User: What is the target, and where does the binder sit?

Reply: The target is the delta' subunit of DNA polymerase III from Coxiellaceae, possibly just one domain of it. The site spans helices bearing leucines, methionines and glutamines, neighbouring loops and a little strand. All structures and outcomes here come from a structural model: plausible predictions, but unverified by experiment.

User: The target sequence is: MIYPWQQTQWQEILTRYRQGRLPHALLLTGSPGLGKFDFAKAVAEFILCEAQDGGVCGSCRGCQLFRAGNHPDFFKLIPEEKSKNIKIAQIRELMNALNQTAQHDGYQVAIIYPAEAMNRAAANAFLKTLEEPCGQIFLILISHQPGALLPTILSRCQRLAFTASANEPTVQWLQKQIEGDRREAIQLLTAASYAPLQALQLKSLNYTEVRDRLLQLIINLTAQRENAVSVAGTLLKEDLPFVLQVLILIAMDLLRLQLKATNFVVNSDQLILLQELSTALPQNKIMLLLQELQEAWRLTKNSLSVNTQLLLEDLFLIL

The starting design, a 63-residue minibinder, is: MSDNQEFGLSLLFLPEDEIDFDEYTDEELADMGAKMFGIEPKGDLEAAAKKFKKVLKEFLKKR

Folding the sequences together gives this model.
């Protein structure tokens, strides 16, 4: 699937392909939530499509096999379930599969996602494939952090950058997906750092309702109408990483207001409540809260046995 | 949930003169700017990165 914000990159691929100038390796870059993996799959399906009529036909053997997830010339490398890394054994298996003759006189396509998950040994082994590709190989690397990649990998790939924006096609697409108005779509995009798929995820998690509830709880805590234990108890059914994300956004807005950066406030539809809170809370408390929120978020990402009640209590006691 | 939520937050706790922006690509700086300050890249990552660096420096001076 090619999203509206990806159309320029798609046309560049089509043009280079028709001119016989498509390189053997692409590097798709940009923040998460821009649909880079969906784009990479669309390119792979296009290259493996037997019709080659300037688009994916959807009916040939190649398209049917690709859509069923069974195309013998398509490979996908992602981190193994127990690991955050793509290991050298996975690269060696890919290289062995690529060296065995393709079932067709055609391309073999591999997606490496995320490319920065290759450890140093895997990345060095992969360089051989980039330097001396066997047969008709097309490699698509996807990265959220291109600065973490070996410079030798970066120099051998054609970069295709995706950027976040609240441009009209993106806003209209999001409005349809959330079944909402333009104002809501822009609010969600801003909260998602202009990544449309992240904005859609925020809608599915009821961002605006959870954010408004958290704002009211923080107001009640600051006014001493609630205590940290009670507030934490009301949040135990919520997704903890999501609650932490929303709290970080709120705390950043409070800091922005204290530093007279009002034009950078993300939750501008709640500006009055945010101004009241920013006046009531000293900056050192907001800074401490941000620091502890970042640490709490890191702990939840490591899947440790965290006592959610105590973690939230400790956060709310700062206020 | 996004795994890049911590980009830029640690920079808030550093002295301005200890930040080495050359450790980051324009793409990373633009992403930090969008997350920290709502700076929209608008298809120009270099400009967004420059704006982020300027805004962050002013922010840290006021802190």
């Amino acid at each position: 699937m090619i999203y509206p914000w990806q159309q320029t990159q798609w046309q560049e691929i089509l043009t280079r392909y028709r001119q016989g100038r498509l390189p053997h390796a692409l590097l798709l870059t940009g923040s998460p939530g821009l649909g880079k993996f969906d784009f990479a799959k669309a390119v792979a399906e296009f290259i493996l499509c037997e019709a080659q009529d300037g688009g994916v036909c959807g009916s040939c053997r190649g398209c049917q096999l690709f859509r069923a997830g069974n195309h013998p010339d398509f490979f996908k490398l992602i981190p193994e379930e127990k690991s955050k890394n793509i290991k050298i054994a996975q690269i060696r298996e890919l290289m062995n599969a690529l060296n065995q003759t393709a079932q067709h006189d055609g391309y073999q396509v591999a997606i490496i996602y995320p490319a920065e998950a290759m450890n140093r040994a895997a990345a060095n082994a992969f360089l051989k494939t980039l330097e001396e590709p066997c047969g008709q190989i097309f490699l698509i690397l996807i990265s959220h952090q291109p600065g973490a990649l070996l410079p030798t990998i970066l120099s051998r790939c054609q970069r295709l950058a995706f950027t976040a924006s609240a441009n009209e096609p993106t806003v209209q697409w999001l409005q349809k997906q959330i079944e909402g108005d333009r104002r809501e779509a822009i609010q969600l995009l801003t909260a998602a750092s202009y990544a449309p798929l992240q904005a859609l995820q925020l809608k599915s998690l009821n961002y605006t309702e959870v954010r408004d509830r958290l704002l009211q709880l923080i107001i009640n805590l600051t006014a001493q109408r609630e205590n940290a234990v009670s507030v934490a108890g009301t949040l135990l059914k919520e997704d903890l990483p999501f609650v932490l994300q929303v709290l970080i956004l709120i705390a950043m807005d409070l800091l922005r207001l204290q530093l007279k950066a009002t034009n950078f406030v993300v939750n501008s539809d709640q500006l009055i409540l945010l101004q009241e809170l920013s006046t009531a809370l000293p900056q050192n408390k907001i800074m401490l809260l941000l620091q502890e929120l970042q640490e709490a978020w890191r702990l939840t990402k490591n899947s440790l046995s965290v006592n959610t009640q105590l973690l939230l209590e400790d956060l709310f006691l700062i206020l | 949930m996004s795994d890049n939520q911590e980009f830029g937050l640690s920079l808030l706790f550093l002295p301005e003169d200890e930040i080495d922006f050359d450790e980051y690509t324009d793409e990373e700086l633009a992403d930090m700017g969008a997350k920290m300050f709502g700076i929209e890249p608008k298809g120009d990552l270099e400009a967004a990165a420059k704006k982020f660096k300027k805004v962050l420096k002013e922010f840290l001076k006021k802190r």

What does p.Ala34Tyr do?

Reply: Ala34, in the binder's second helix, rests against the target's Ser193. The design scores below the starting one, which remains the incumbent. The model cannot place it reliably, perhaps because a bulky ring does not fit where a methyl group did.

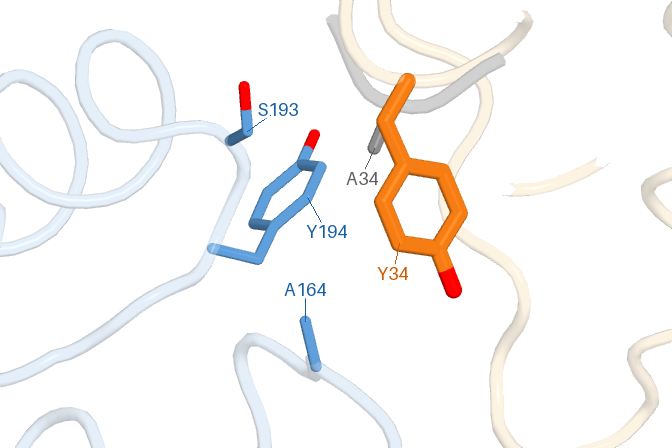
The swap p.Ala34Tyr beside target Ala164, Ser193 and Tyr194, with the old side chain gray, the new one orange and target residues blue. Dashes in these pictures mark polar contacts in a single prediction; only those that persist from model to model count as bonds in the text.

User: And p.Ile39Glu?

Reply: The binder's loop residue Ile39 grazes target Tyr194 and Phe264. This design underperforms badly in silico, and its placement is uncertain. A carboxylate probably suits those aromatic neighbours poorly, though such light contacts hardly explain so large a drop.

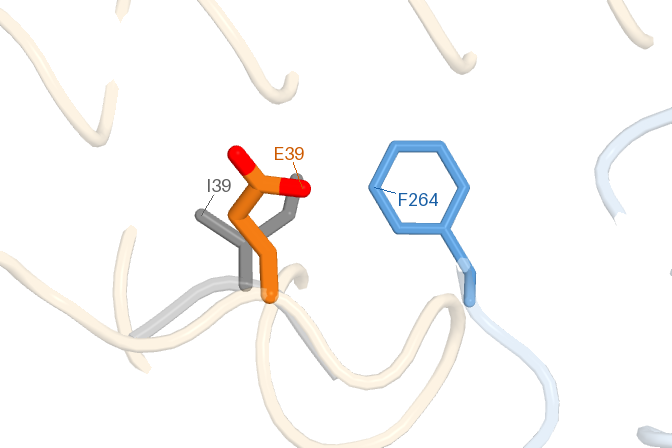
The swap p.Ile39Glu near target Phe264.

User: What about p.Phe13Asp?

Reply: Phe13, in the binder's first helix, lies against target Met287, Leu290 and Gln291. The result scores far below the incumbent. No dependable binding mode emerges; aspartate likely gives up hydrophobic cover and brings charge to a greasy patch.

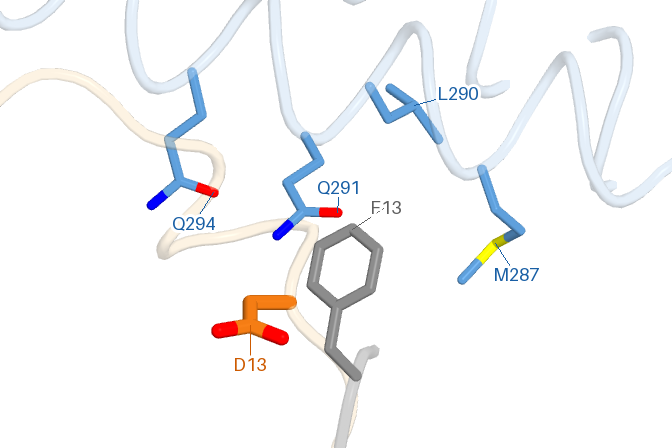
The swap p.Phe13Asp, overlaid on the earlier pose, with target Met287, Leu290, Gln291 and Gln294.

User: How does p.Gly38Ala fare?

Reply: The binder's Gly38, in a loop, makes a backbone hydrogen bond with target Tyr194. The design outperforms the incumbent in silico and replaces it. Alanine keeps that bond, so the contacts do not explain the gain, though its methyl may steady the loop.

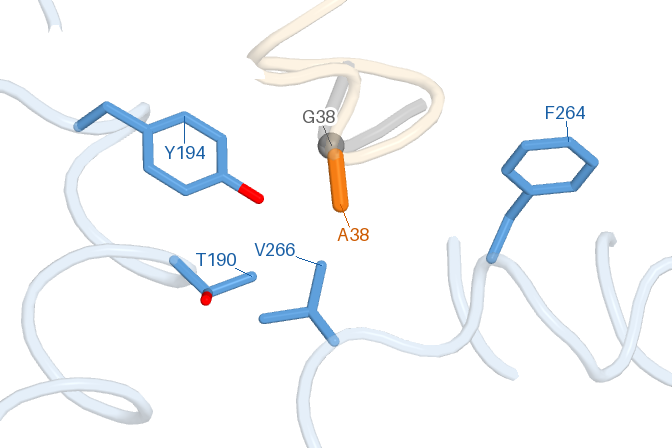
The swap p.Gly38Ala among target Thr190, Tyr194, Phe264 and Val266.

User: What happens with p.Lys35Phe?

Reply: Lys35, in the binder's second helix, has a backbone hydrogen bond with target Arg256. This one scores far below the incumbent. It has no trustworthy pose, and the reason is unclear, since phenylalanine could make the same backbone bond.

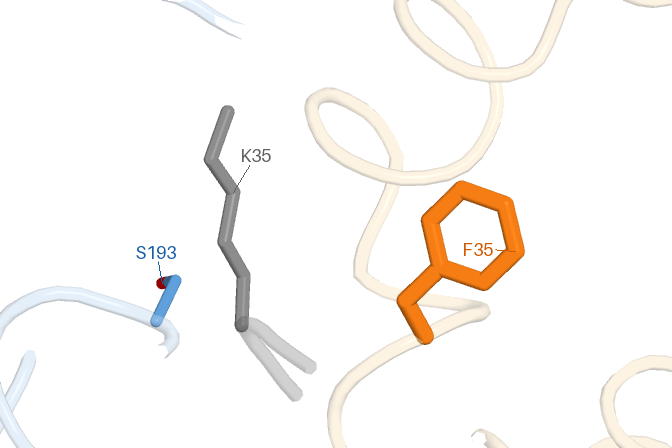
The swap p.Lys35Phe, overlaid on the earlier pose, near target Ser193.

User: And p.Asp3Glu + p.Ser10Glu + p.Lys35Phe?

Reply: In the binder, Asp3 brushes target Lys301, Ser10 hydrogen-bonds to Gln294 and Arg298, and Lys35 has its bond with Arg256. The combination underperforms heavily in silico, with no settled placement. Since p.Lys35Phe alone does likewise on this incumbent, little can be said about the glutamates.

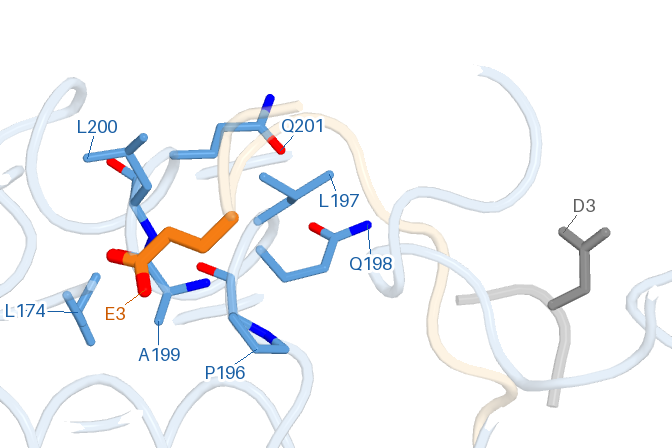
The swap p.Asp3Glu, overlaid on the earlier pose, with target Leu174 and Pro196 through Gln201.

User: What does p.Glu46Lys change?

Reply: Glu46, in the binder's third helix, has no consistent contact with the target. The design scores about level with the incumbent, which stays. Lysine finds no partner either, probably why the charge reversal matters little. Elsewhere, binder Ser10 gains a backbone hydrogen bond with target Gln294, while binder Arg63 leaves Met287.

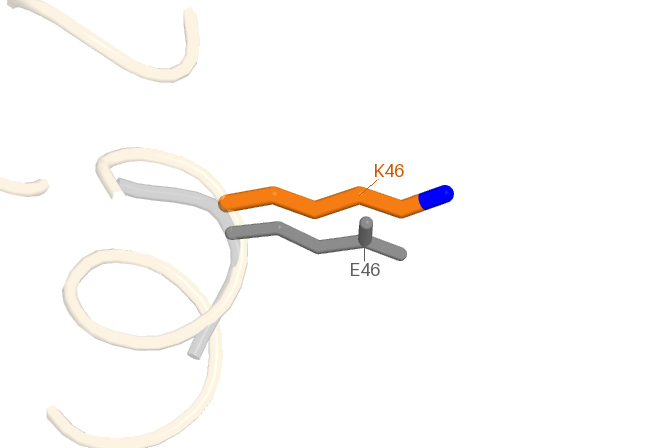
The swap p.Glu46Lys, with no target residue near enough to draw.

User: How about p.Lys35Trp + p.Leu45Asn?

Reply: Binder Lys35 has its backbone bond with Arg256, and Leu45, in the third helix, leans on target Thr163. The pair scores above the incumbent, and both swaps carry forward. Trp35 keeps the bond and settles against target Ile248 and Leu249, Asn45 only skims Thr163, and binder Gln5 gains a hydrogen bond to Ser193. The added hydrophobic contact may help, but neither swap is tested alone, and phenylalanine's earlier showing means that aromatic character is not sufficient.

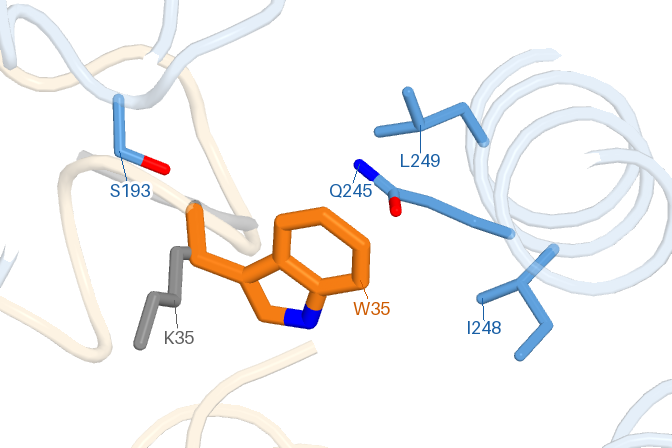
The swap p.Lys35Trp with target Ser193, Gln245, Ile248 and Leu249.

User: And p.Asp31Glu?

Reply: Asp31, in the binder's second helix, touches target Ser31. Outperforming the incumbent in silico, this design takes its place. Glutamate touches the same serine, so the contacts offer no explanation; its greater preference for helices may contribute.

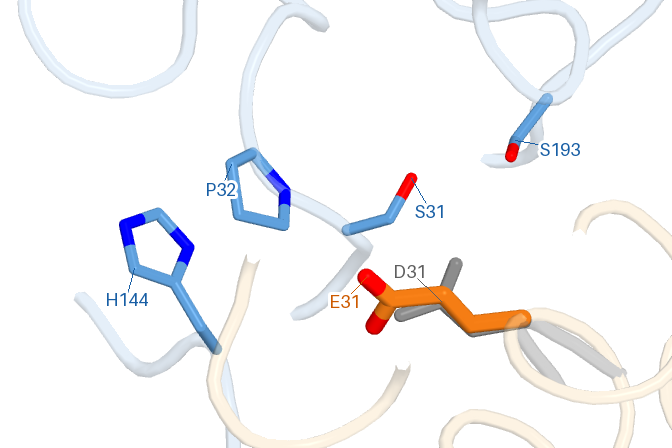
The swap p.Asp31Glu with target Ser31, Pro32, His144 and Ser193.

User: What about p.Trp35Phe + p.Glu40Asp + p.Lys51Glu?

Reply: Binder Trp35 meets Ile248, Leu249 and Arg256. Glu40, in a loop, lies along target Ser165, Ala166 and Tyr194, hydrogen-bonding to the serine and the alanine's backbone. Lys51, in the third helix, rests on target Phe264. The design scores far below the incumbent and cannot be positioned with confidence. Shorter side chains or the charge reversal beside Phe264 might be responsible; this design alone cannot separate them.

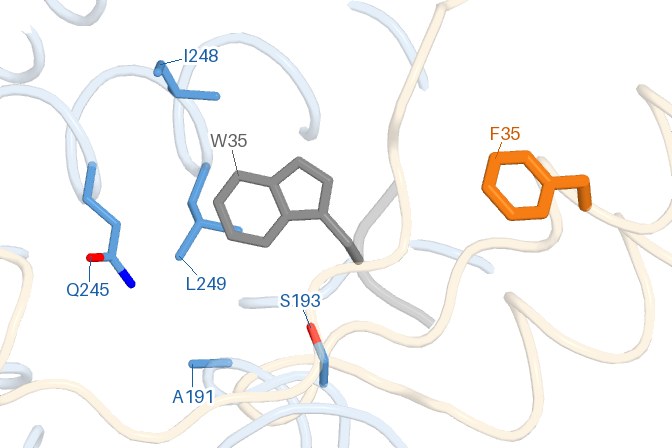
The swap p.Trp35Phe, overlaid on the earlier pose, with target Ala191, Ser193, Gln245, Ile248 and Leu249.

User: How does p.Met1Gln + p.Leu12Gln + p.Glu40Gln do?

Reply: Binder Met1 contacts target Ile248 and Trp297, Leu12 sits against Met252, and Glu40 engages Ser165, Ala166 and Tyr194. In silico, the design underperforms by a wide margin, and its pose is unreliable. Losing nonpolar contacts or the charge at position 40 could each matter.

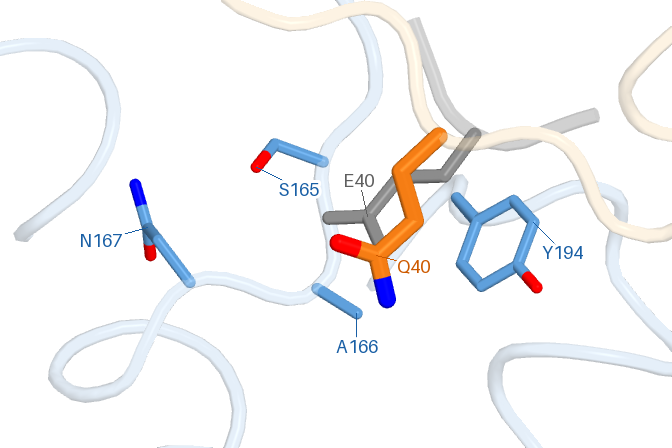
The swap p.Glu40Gln with target Ser165, Ala166, Asn167 and Tyr194.

User: And p.Asp3Gln + p.Glu27Trp + p.Phe37Trp?

Reply: Binder Asp3 forms a salt bridge with target Lys301. Glu27 forms one with Arg159 and hydrogen-bonds to Thr29, while Phe37 lies against Phe264. Together the swaps score far below the incumbent. Gln3 instead hydrogen-bonds to target Gln145, Trp27 finds no lasting partner, and Trp37 only brushes Arg256, Leu259 and Phe264. Binder Glu6 loses its salt bridge with Arg298 and Lys62 leaves Leu259, although Phe59 reaches Met287. Lost charge pairs and looser packing probably cost the design, with no single swap isolated.

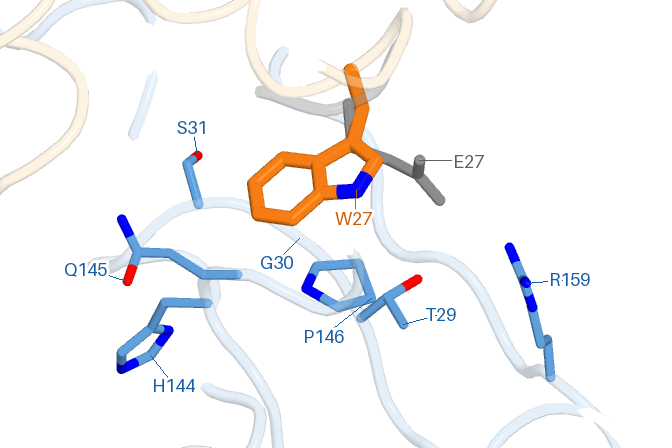
The swap p.Glu27Trp with target Thr29, Gly30, Ser31, His144, Gln145, Pro146 and Arg159.

User: What happens with p.Glu23Lys + p.Trp35Phe + p.Glu40Asp?

Reply: The binder's loop residue Glu23 has no regular target partner. Trp35 meets Ile248, Leu249 and Arg256, and Glu40 engages Ser165, Ala166 and Tyr194. This design scores above the incumbent and succeeds it, with all three swaps kept. Lys23 also lacks a partner. Phe35 retains Leu249 and the Arg256 bond, but loses Ile248. Asp40 still touches Ser165 and Tyr194 and bonds to the Ala166 backbone, but loses the serine hydrogen bond.

These contacts do not explain the gain. The earlier design with Phe35 and Asp40 differs only in having glutamate at positions 23 and 51, where this has lysine, so one or both lysines appear to matter. Phenylalanine at 35 evidently depends on its context.

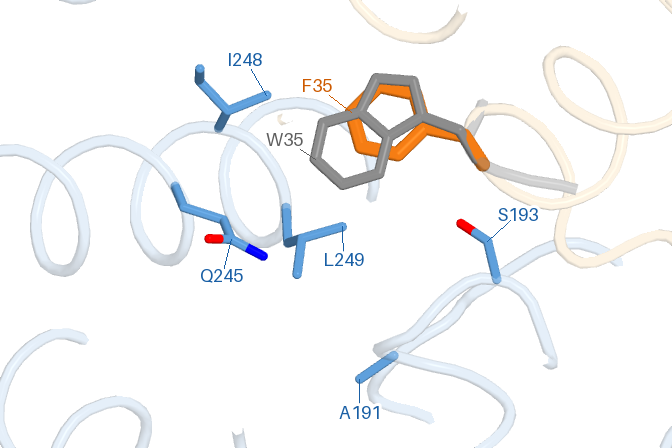
The swap p.Trp35Phe with target Ala191, Ser193, Gln245, Ile248 and Leu249.

User: How about p.Thr25Asn?

Reply: Thr25, in a binder loop, rests against target Pro146. The design roughly ties with the incumbent and is not kept. Asn25 lightly touches Pro146 and Gly147; binder Glu28 loses Pro146, while Glu6 gains contact with Gln294. This spot seems to tolerate either small polar residue.

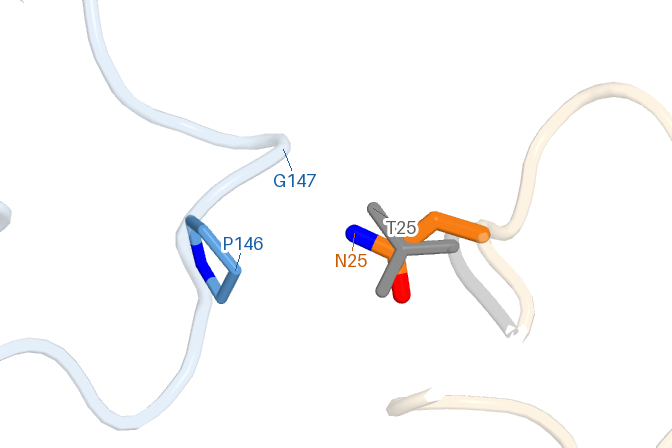
The swap p.Thr25Asn beside target Pro146 and Gly147.

User: And p.Leu12Thr + p.Asn45Gln + p.Lys62His?

Reply: Binder Leu12 sits against target Met252, Asn45 skims Thr163, and Lys62 lies along Leu259. The design underperforms sharply in silico, with no convincing placement. Threonine may cover Met252 poorly, as glutamine might have, but position 12 never changes alone.

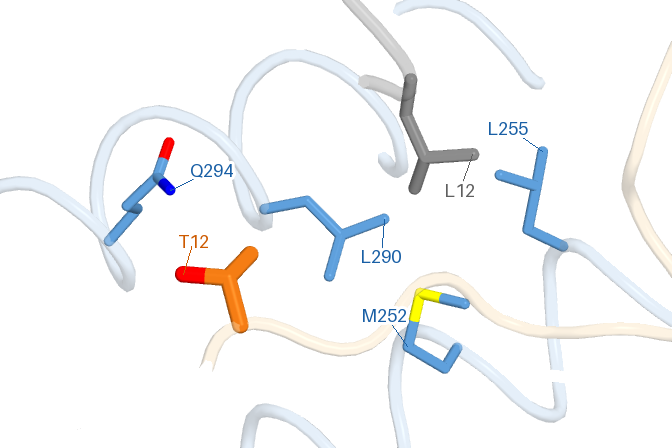
The swap p.Leu12Thr, overlaid on the earlier pose, with target Met252, Leu255, Leu290 and Gln294.

User: Which design is best overall?

Reply: It is the incumbent carrying p.Glu23Lys + p.Asp31Glu + p.Lys35Phe + p.Gly38Ala + p.Glu40Asp + p.Leu45Asn relative to the start. It scores far above the starting design, with a confidently predicted interface.

Its sequence is: MSDNQEFGLSLLFLPEDEIDFDKYTDEELAEMGAFMFAIDPKGDNEAAAKKFKKVLKEFLKKR

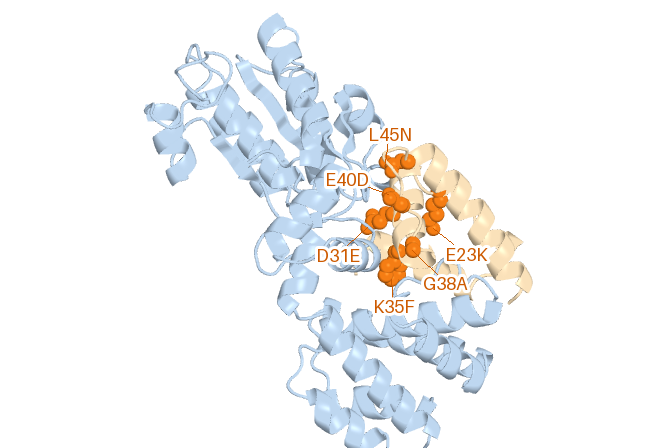
The whole final complex, with the target pale blue, the binder pale orange and side chains that differ from the start as orange spheres.

User: What does this target want from a binder?

Reply: The predictions favor nonpolar side chains on the target's helices: binder Phe13 against Met287 and Leu290, Leu9 and Leu12 against Met252, and Phe59 against Leu255 and Leu259. Of these, only Phe13 is tested alone. Binder Phe37, Ile39 and Val55 cover target Phe264, and an aromatic at 35 can reach Leu249, depending on the surrounding sequence.

Around these, the favored designs keep polar partners: binder Asp3 for target Lys301, Glu27 for Thr29, and an acidic residue at 40 for the Ala166 backbone. Alanine suits binder positions 34 and 38, and glutamate suits 31.

The predictions argue against bulk at 34 and acidic residues at 13 or 39. Less certainly, because the swaps come in groups, they disfavor polar residues at 12, tryptophan at 27 or 37, and glutamate at 51.